The target is the UBX domain of plant UBX domain-containing protein 11 from Arabidopsis thaliana. The site is a patch of β-strands and neighbouring loops, which a 68-residue minibinder meets with two helices.

Target sequence: KKASDVHLNIRLPDGSSLQEKFSVTSILRMVKDYVNSNQTIGLGAYDLAVPYPRKVYTDQDLDKSLSELRLFDRQALVV

Starting binder: SERERKIAAIEDLIERITNILSDMRDLYDEMIREGASFEDYKDEFEGMTETIIIYIESITSLIQELNN

Predicted starting complex, target first:
């Protein structure tokens, strides 16, 4: 069966947002790589998080798929 | 259709916001009942408000797509 895509909205510390579509089979590292390639604010080390209910994803989560992490379409993420 | 999927996404985002607002009311009522300072609840309120802002941005973007 074909994998679904999800739209993620990722808010950066300066209040700007990045929006991008990923397959549910993508791993979280791909999302973090996207942020790193598309931000201009000079992020240091950071974790992605769901702001409510709060869930912080660490390096241990980077090789887990979006479906495994239960990230859904139009999920809000923050840096 | 793609138009129908965007409309459904808007409706879902509105429902998500409505649910968060209900959670905010519940949290506020708890804070008042316990006599706690806002500082003790600040991070959770901020997470809720930040999520609502992100969802509103998503709705605005979808409406713009539907008008094009």

The target's strands present Asn9, Arg11, Ser17, Gln19, Ala76 and Val78, while its loops supply Pro51, Tyr52, Phe72, Asp73 and Arg74. The binder's first helix lies against the loops, and its second runs across the strands. All structures and effects on binding described here come from computation, and none has been measured.

## Mutant 1: positions 27 and 50

Changing the binder's leucine 27 to serine and glutamate 50 to leucine leaves predicted affinity about where it starts. Position 27, in the first helix, makes no lasting contact with either side chain. In the second helix, Leu50 rests against target Arg11 and Val78 just as Glu50 does, which suggests that these contacts do not need a negative charge. Elsewhere, binder Arg5 meets target Lys1, and binder Ser61 gains a hydrogen bond to target Gln19. The starting binder remains the best design so far.

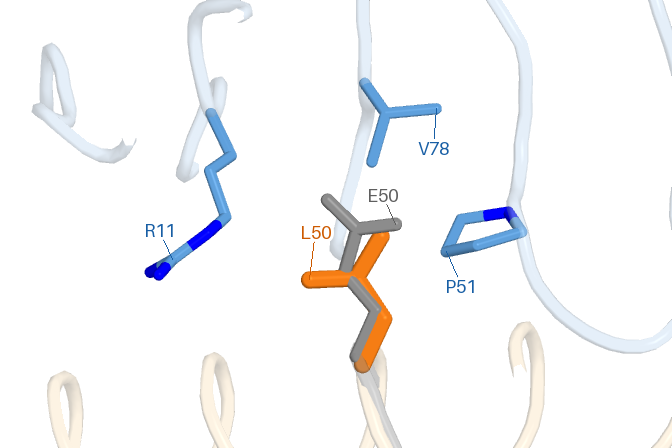
Glutamate 50 to leucine, with the old side chain in gray, the new one in orange, and target Arg11, Pro51 and Val78 in blue. Dashes in these pictures mark polar contacts in a single prediction; a bond that most other predictions lack is treated as absent in the text.

## Mutant 2: positions 27 and 50

With leucine 27 to threonine and glutamate 50 to leucine, predicted affinity is again essentially unchanged. Thr27 does not engage the target, and Leu50 keeps the contacts with target Arg11 and Val78. Binder Arg5 reaches target Lys1, while binder Glu57 loses its hydrogen bond to target Ser17. Neither replacement is kept.

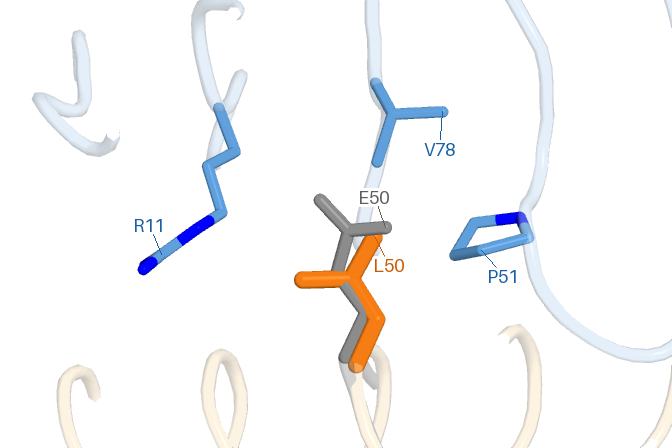
Glutamate 50 to leucine, beside target Arg11, Pro51 and Val78.

## Mutant 3: position 50

On its own, glutamate 50 to leucine makes no appreciable difference to predicted affinity. Both side chains lie against target Arg11 and Val78, and no other contact changes. Leucine suits valine and the hydrocarbon stem of arginine, whereas glutamate complements arginine's charge, so the exchange may be an even trade. The starting binder stays in place.

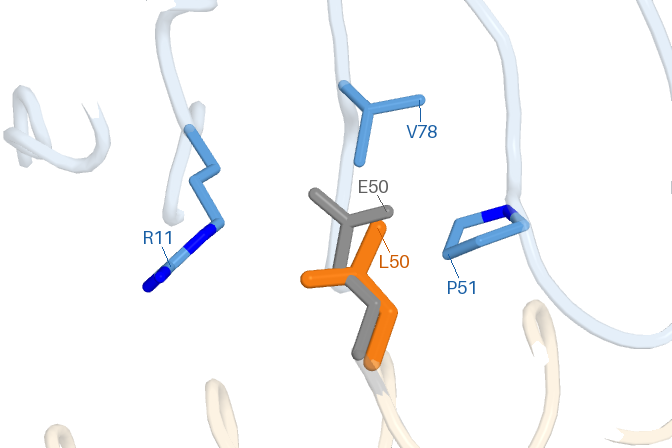
The single replacement of glutamate 50 to leucine, with target Arg11, Pro51 and Val78.

## Mutant 4: positions 51 and 54

Threonine 51 to isoleucine, together with isoleucine 54 to glutamine, holds predicted affinity roughly level. Both positions are in the second helix. Thr51 only grazes target Pro51, Tyr52 and Ala76, and the larger Ile51 settles against them. Gln54 preserves the contacts of Ile54 with target Asn9, Arg11 and Ala76, adding hydrogen bonds to Asn9 and the backbone of Leu77. Binder Glu50 also meets target Pro51, and binder Glu57 and Ser61 form hydrogen bonds to target Asn9 and Gln19, respectively.

The extra contacts bring no net benefit, possibly because taking a polar amide out of water costs about as much as they return. The pair is not carried forward.

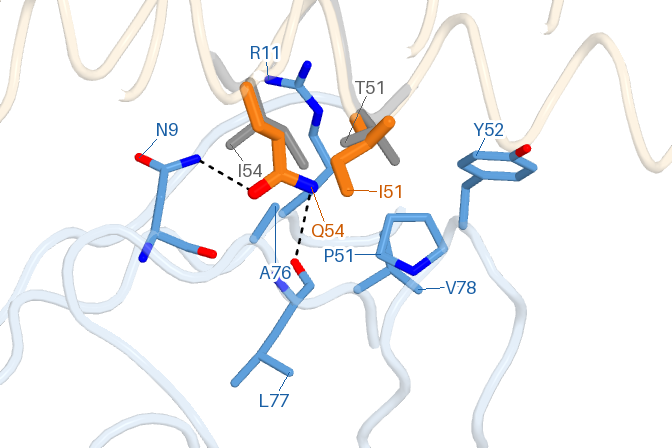
Isoleucine 54 to glutamine and threonine 51 to isoleucine, among target Asn9, Arg11, Pro51, Tyr52, Ala76, Leu77 and Val78.

## Mutant 5: positions 20 and 57

This mutant combines isoleucine 20 to valine with glutamate 57 to leucine, and predicted affinity hardly moves. In the first helix, the shorter Val20 still reaches target Tyr52. In the second, Glu57 forms a salt bridge with target Arg11 and a hydrogen bond to Ser17, whereas Leu57 merely brushes Ser17. Those polar links may be worth little in competition with water, although the valine could be masking their loss. Both replacements are set aside.

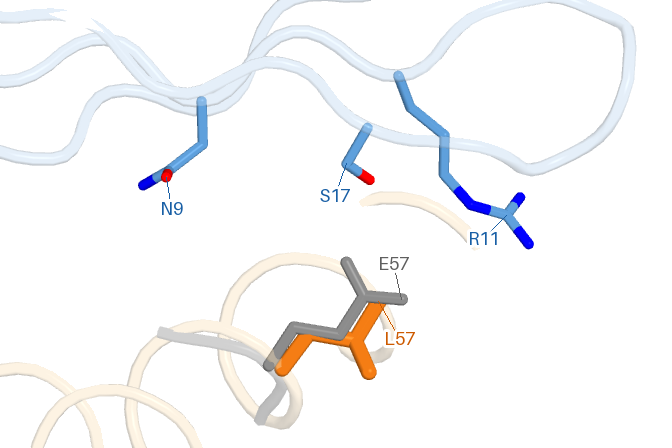
Glutamate 57 to leucine, near target Asn9, Arg11 and Ser17.

## Mutant 6: position 60

Threonine 60 to isoleucine has no clear effect on predicted affinity. Neither side chain at this second-helix position holds a contact with the target, so the added hydrophobic surface presumably has nothing to cover. Binder Arg5 gains contact with target Lys1, and the hydrogen bond from binder Glu57 to target Ser17 disappears. Thr60 stays.

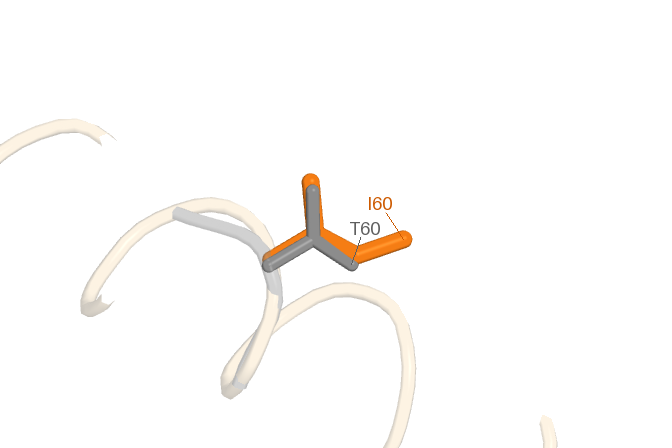
Threonine 60 to isoleucine, with no target residue near enough to be drawn.

## Mutant 7: position 47

On changing glycine 47 to leucine, predicted affinity decreases. Gly47, in the second helix, lies at the fringe of target Pro51 and Tyr52. Despite its bulk, Leu47 makes only glancing contact with these residues and with target Arg54. Binder Thr51 and Tyr55 gain contacts with target Tyr52 and Ala76, respectively, but binder Glu50 leaves target Val78 and binder Glu57 loses its hydrogen bond to target Ser17. A plausible reading is that a large side chain beside this loop nudges the helix into a poorer fit. Glycine is retained.

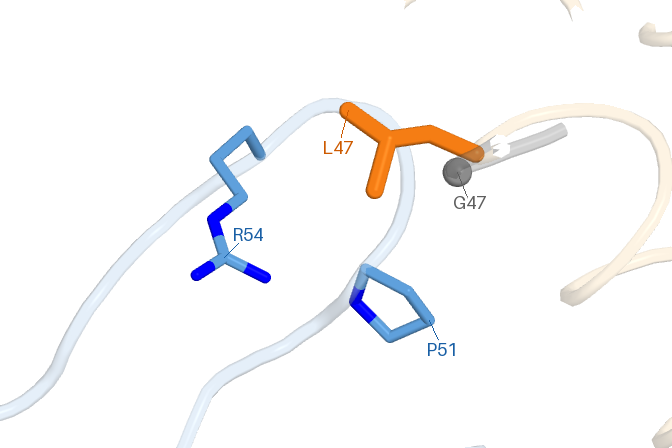
Glycine 47 to leucine, next to target Pro51 and Arg54.

## Mutant 8: positions 20 and 46

Pairing isoleucine 20 to valine with glutamate 46 to aspartate increases predicted affinity slightly. Val20 sits against target Tyr52 as Ile20 does, and position 46 in the second helix has no persistent contact before or after. Binder Ser61 gains a hydrogen bond to target Gln19, but that bond also appears in mutants 1 and 4 without a benefit. The contacts therefore do not explain the small gain, and neither replacement can be credited alone. This mutant becomes the best design so far.

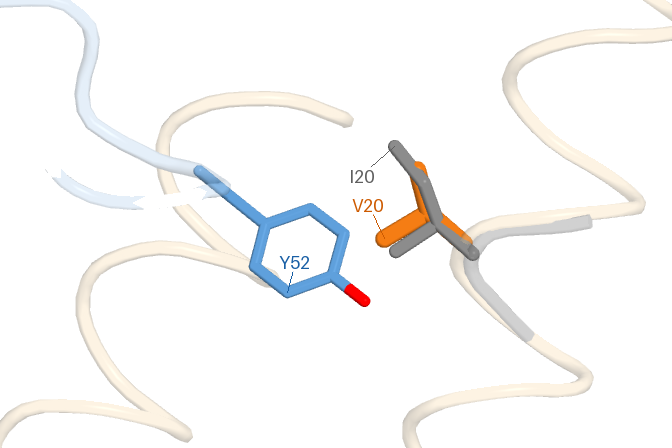
Isoleucine 20 to valine, beside target Tyr52.

## Mutant 9: positions 16, 48 and 53

Arginine 16 to methionine, methionine 48 to isoleucine and isoleucine 53 to serine together leave predicted affinity close to that of the best design so far. In the first helix, Met16 keeps the contact with target Phe72 but cannot make arginine's hydrogen bonds to the backbone of Asp73 and Arg74. In the second, Ile48 still lies against target Tyr52, and position 53 remains at the edge of target Arg11. Binder Val20 loses touch with Tyr52. The backbone bonds appear dispensable in this combination, but none of the replacements is adopted.

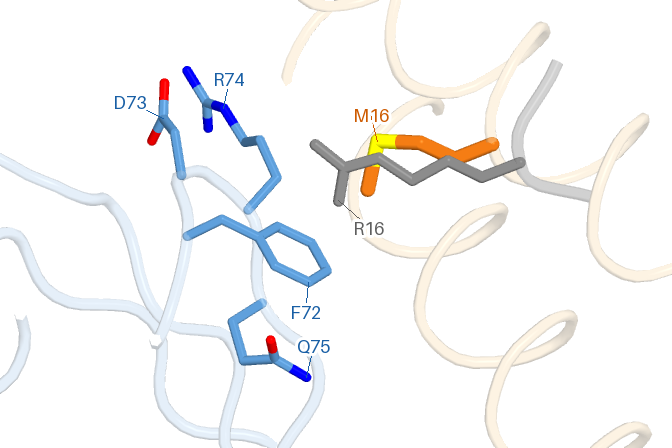
Arginine 16 to methionine, with target Phe72, Asp73, Arg74 and Gln75.

## Mutant 10: positions 55 and 58

With tyrosine 55 to leucine and serine 58 to leucine, both in the second helix, predicted affinity decreases sharply. Tyr55 lightly touches target Phe72, Arg74 and Ala76, and Leu55 loses these contacts. Ser58 forms a hydrogen bond to target Asn9, while Leu58 can only press against it. The binder also loses the hydrogen bonds from Glu57 to target Ser17 and from Ser61 to target Gln19, along with the contact of Leu62 with target Arg74.

A bulky residue replacing a small hydrogen-bonding one may lift this end of the helix off the strands, though removing the aromatic ring could matter as much. The mutant is dropped.

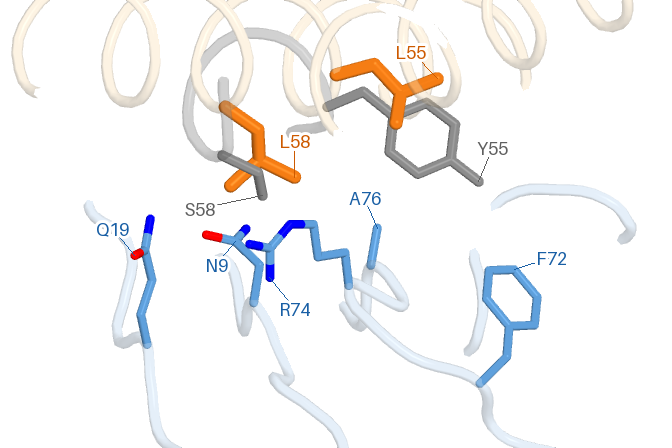
Serine 58 to leucine and tyrosine 55 to leucine, with target Asn9, Gln19, Phe72, Arg74 and Ala76.

## Mutant 11: positions 20, 25 and 50

Returning valine 20 to isoleucine, alongside arginine 25 to threonine and glutamate 50 to leucine, gives about the same predicted affinity. Position 20 keeps its contact with target Tyr52, and position 25 in the first helix stays out of the interface. Leu50 gives up the salt bridge that Glu50 makes with target Arg11 in this background, yet still lies against Arg11 and Val78. Binder Arg5 and Ala9 pick up contacts with target Lys1 and Arg74, respectively. The best design so far is unchanged.

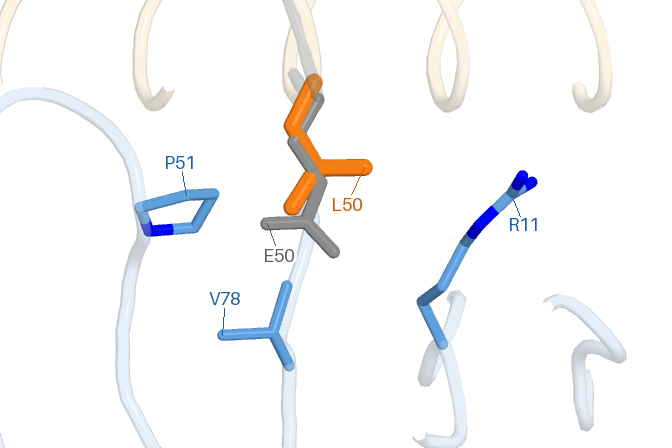
Glutamate 50 to leucine, shown with target Arg11, Pro51 and Val78.

## Mutant 12: positions 51 and 58

Threonine 51 to tryptophan with serine 58 to histidine brings a large decrease in predicted affinity. Beforehand, Thr51 skims target Pro51 and Tyr52, and Ser58 bonds to target Asn9. The mutant cannot be placed reliably on the target, so its contacts are unknown. Both replacements put rings where small side chains face the target, making crowding a reasonable guess, but their effects cannot be separated. Neither is kept.

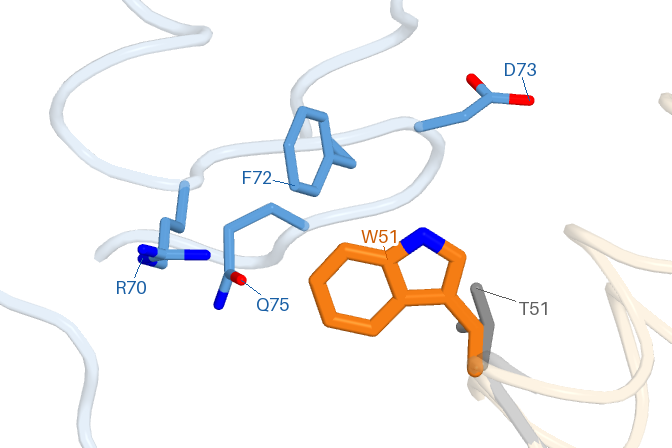
Threonine 51 to tryptophan, with the old binder laid onto the new pose and target Arg70, Phe72, Asp73 and Gln75 drawn.

## Mutant 13: positions 9, 23 and 58

When alanine 9 to glutamine, aspartate 23 to isoleucine and serine 58 to histidine are combined, predicted affinity decreases steeply. In the first helix, Ala9 originally just reaches target Arg74, and Asp23 both rests against target Tyr52 and forms a hydrogen bond to it. An isoleucine side chain cannot make that bond, and histidine may be too large to take over serine's link to target Asn9. The modelled arrangement is too uncertain to show new contacts, and the mutant is discarded.

Every mutant that replaces Ser58 fares much worse, which points to that position, although each carries other replacements too.

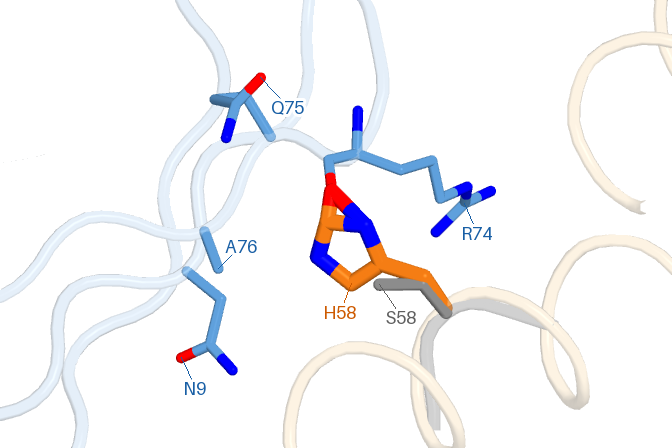
Serine 58 to histidine, with the old binder overlaid on the new pose beside target Asn9, Arg74, Gln75 and Ala76.

## Mutant 14: position 61

Serine 61 to threonine increases predicted affinity. Ser61, toward the end of the second helix, forms a hydrogen bond to target Gln19. Thr61 preserves the bond and also fits against that residue. Threonine keeps the hydroxyl and adds a methyl group, so the gain probably comes from closer packing with the polar interaction intact. Here the effect belongs to a single replacement, and Thr61 joins Val20 and Asp46 in the best design so far.

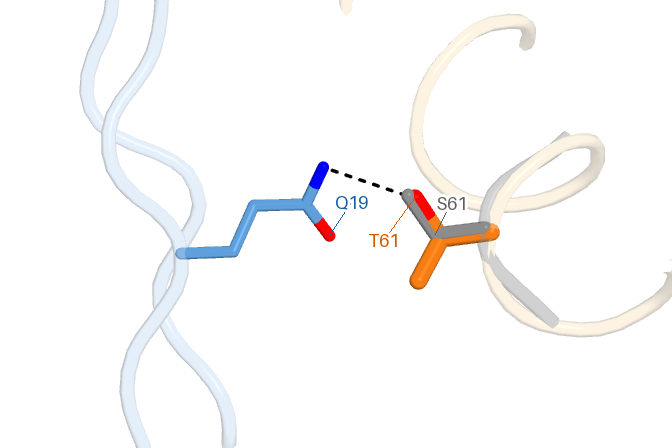
Serine 61 to threonine, beside target Gln19.

## Mutant 15: positions 22, 44 and 50

Serine 22 to asparagine, glutamate 44 to leucine and glutamate 50 to leucine yield a slight increase in predicted affinity. Position 22, in the first helix, has no stable contact either way. In the second helix, Leu44 loses the contact of Glu44 with target Tyr52, Leu50 maintains those with target Arg11 and Val78, and Tyr55 now settles onto target Ala76. The contacts offer no clear cause, particularly as Leu50 alone is neutral in the starting binder. All three replacements are carried forward.

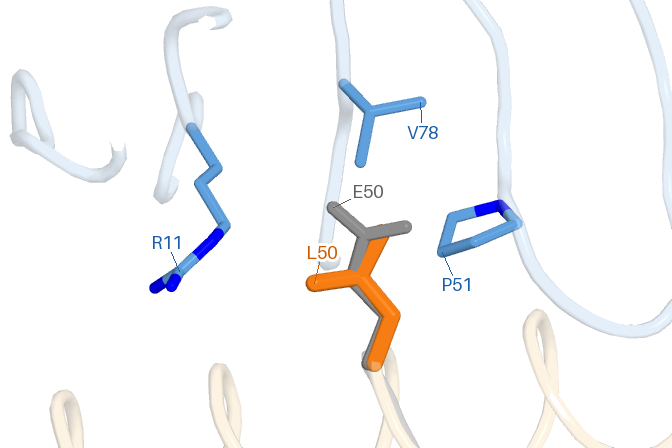
Glutamate 50 to leucine, alongside target Arg11, Pro51 and Val78.

## The resulting design

Mutant 15 is the best design overall, with a predicted affinity far above that of the starting binder. It differs from the start by Val20, Asn22, Leu44, Asp46, Leu50 and Thr61, and its interface is modelled with confidence.

Final sequence: SERERKIAAIEDLIERITNVLNDMRDLYDEMIREGASFEDYKDLFDGMTLTIIIYIESITTLIQELNN

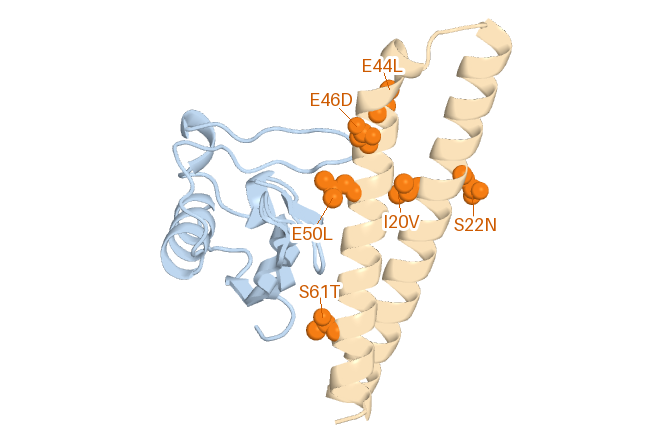
The whole final complex, with the target in pale blue, the binder in pale orange and the side chains that differ from the start as orange spheres.

## What the target wants from a binder

Along the target's strands, the predictions favor small hydroxyl-bearing side chains on the binder: serine at 58 to bond with Asn9, and threonine at 61 to bond with and lie against Gln19. Binder Ile54 covers target Asn9, Arg11 and Ala76, with binder Tyr55 also on Ala76. Position 50 accepts glutamate or leucine against target Arg11 and Val78. Binder Glu57 links to target Arg11 and Ser17, though it appears replaceable.

At the loops, the favored design surrounds target Tyr52 with hydrophobic side chains at 20 and 48 and a hydrogen-bonding aspartate at 23. Binder Leu13 and Leu62 meet target Arg74, and a long side chain at 16 rests on target Phe72.

The predictions argue against leucine in place of the binder's Gly47 and against combinations that put a bulky residue at 58. Leu55, Trp51, Gln9 and Ile23 occur only in those combinations, so they warrant caution without being individually to blame. Extra hydrogen bonds or hydrophobic surface do not reliably raise predicted affinity, and the clearest gain comes from a small enlargement that preserves an existing hydrogen bond.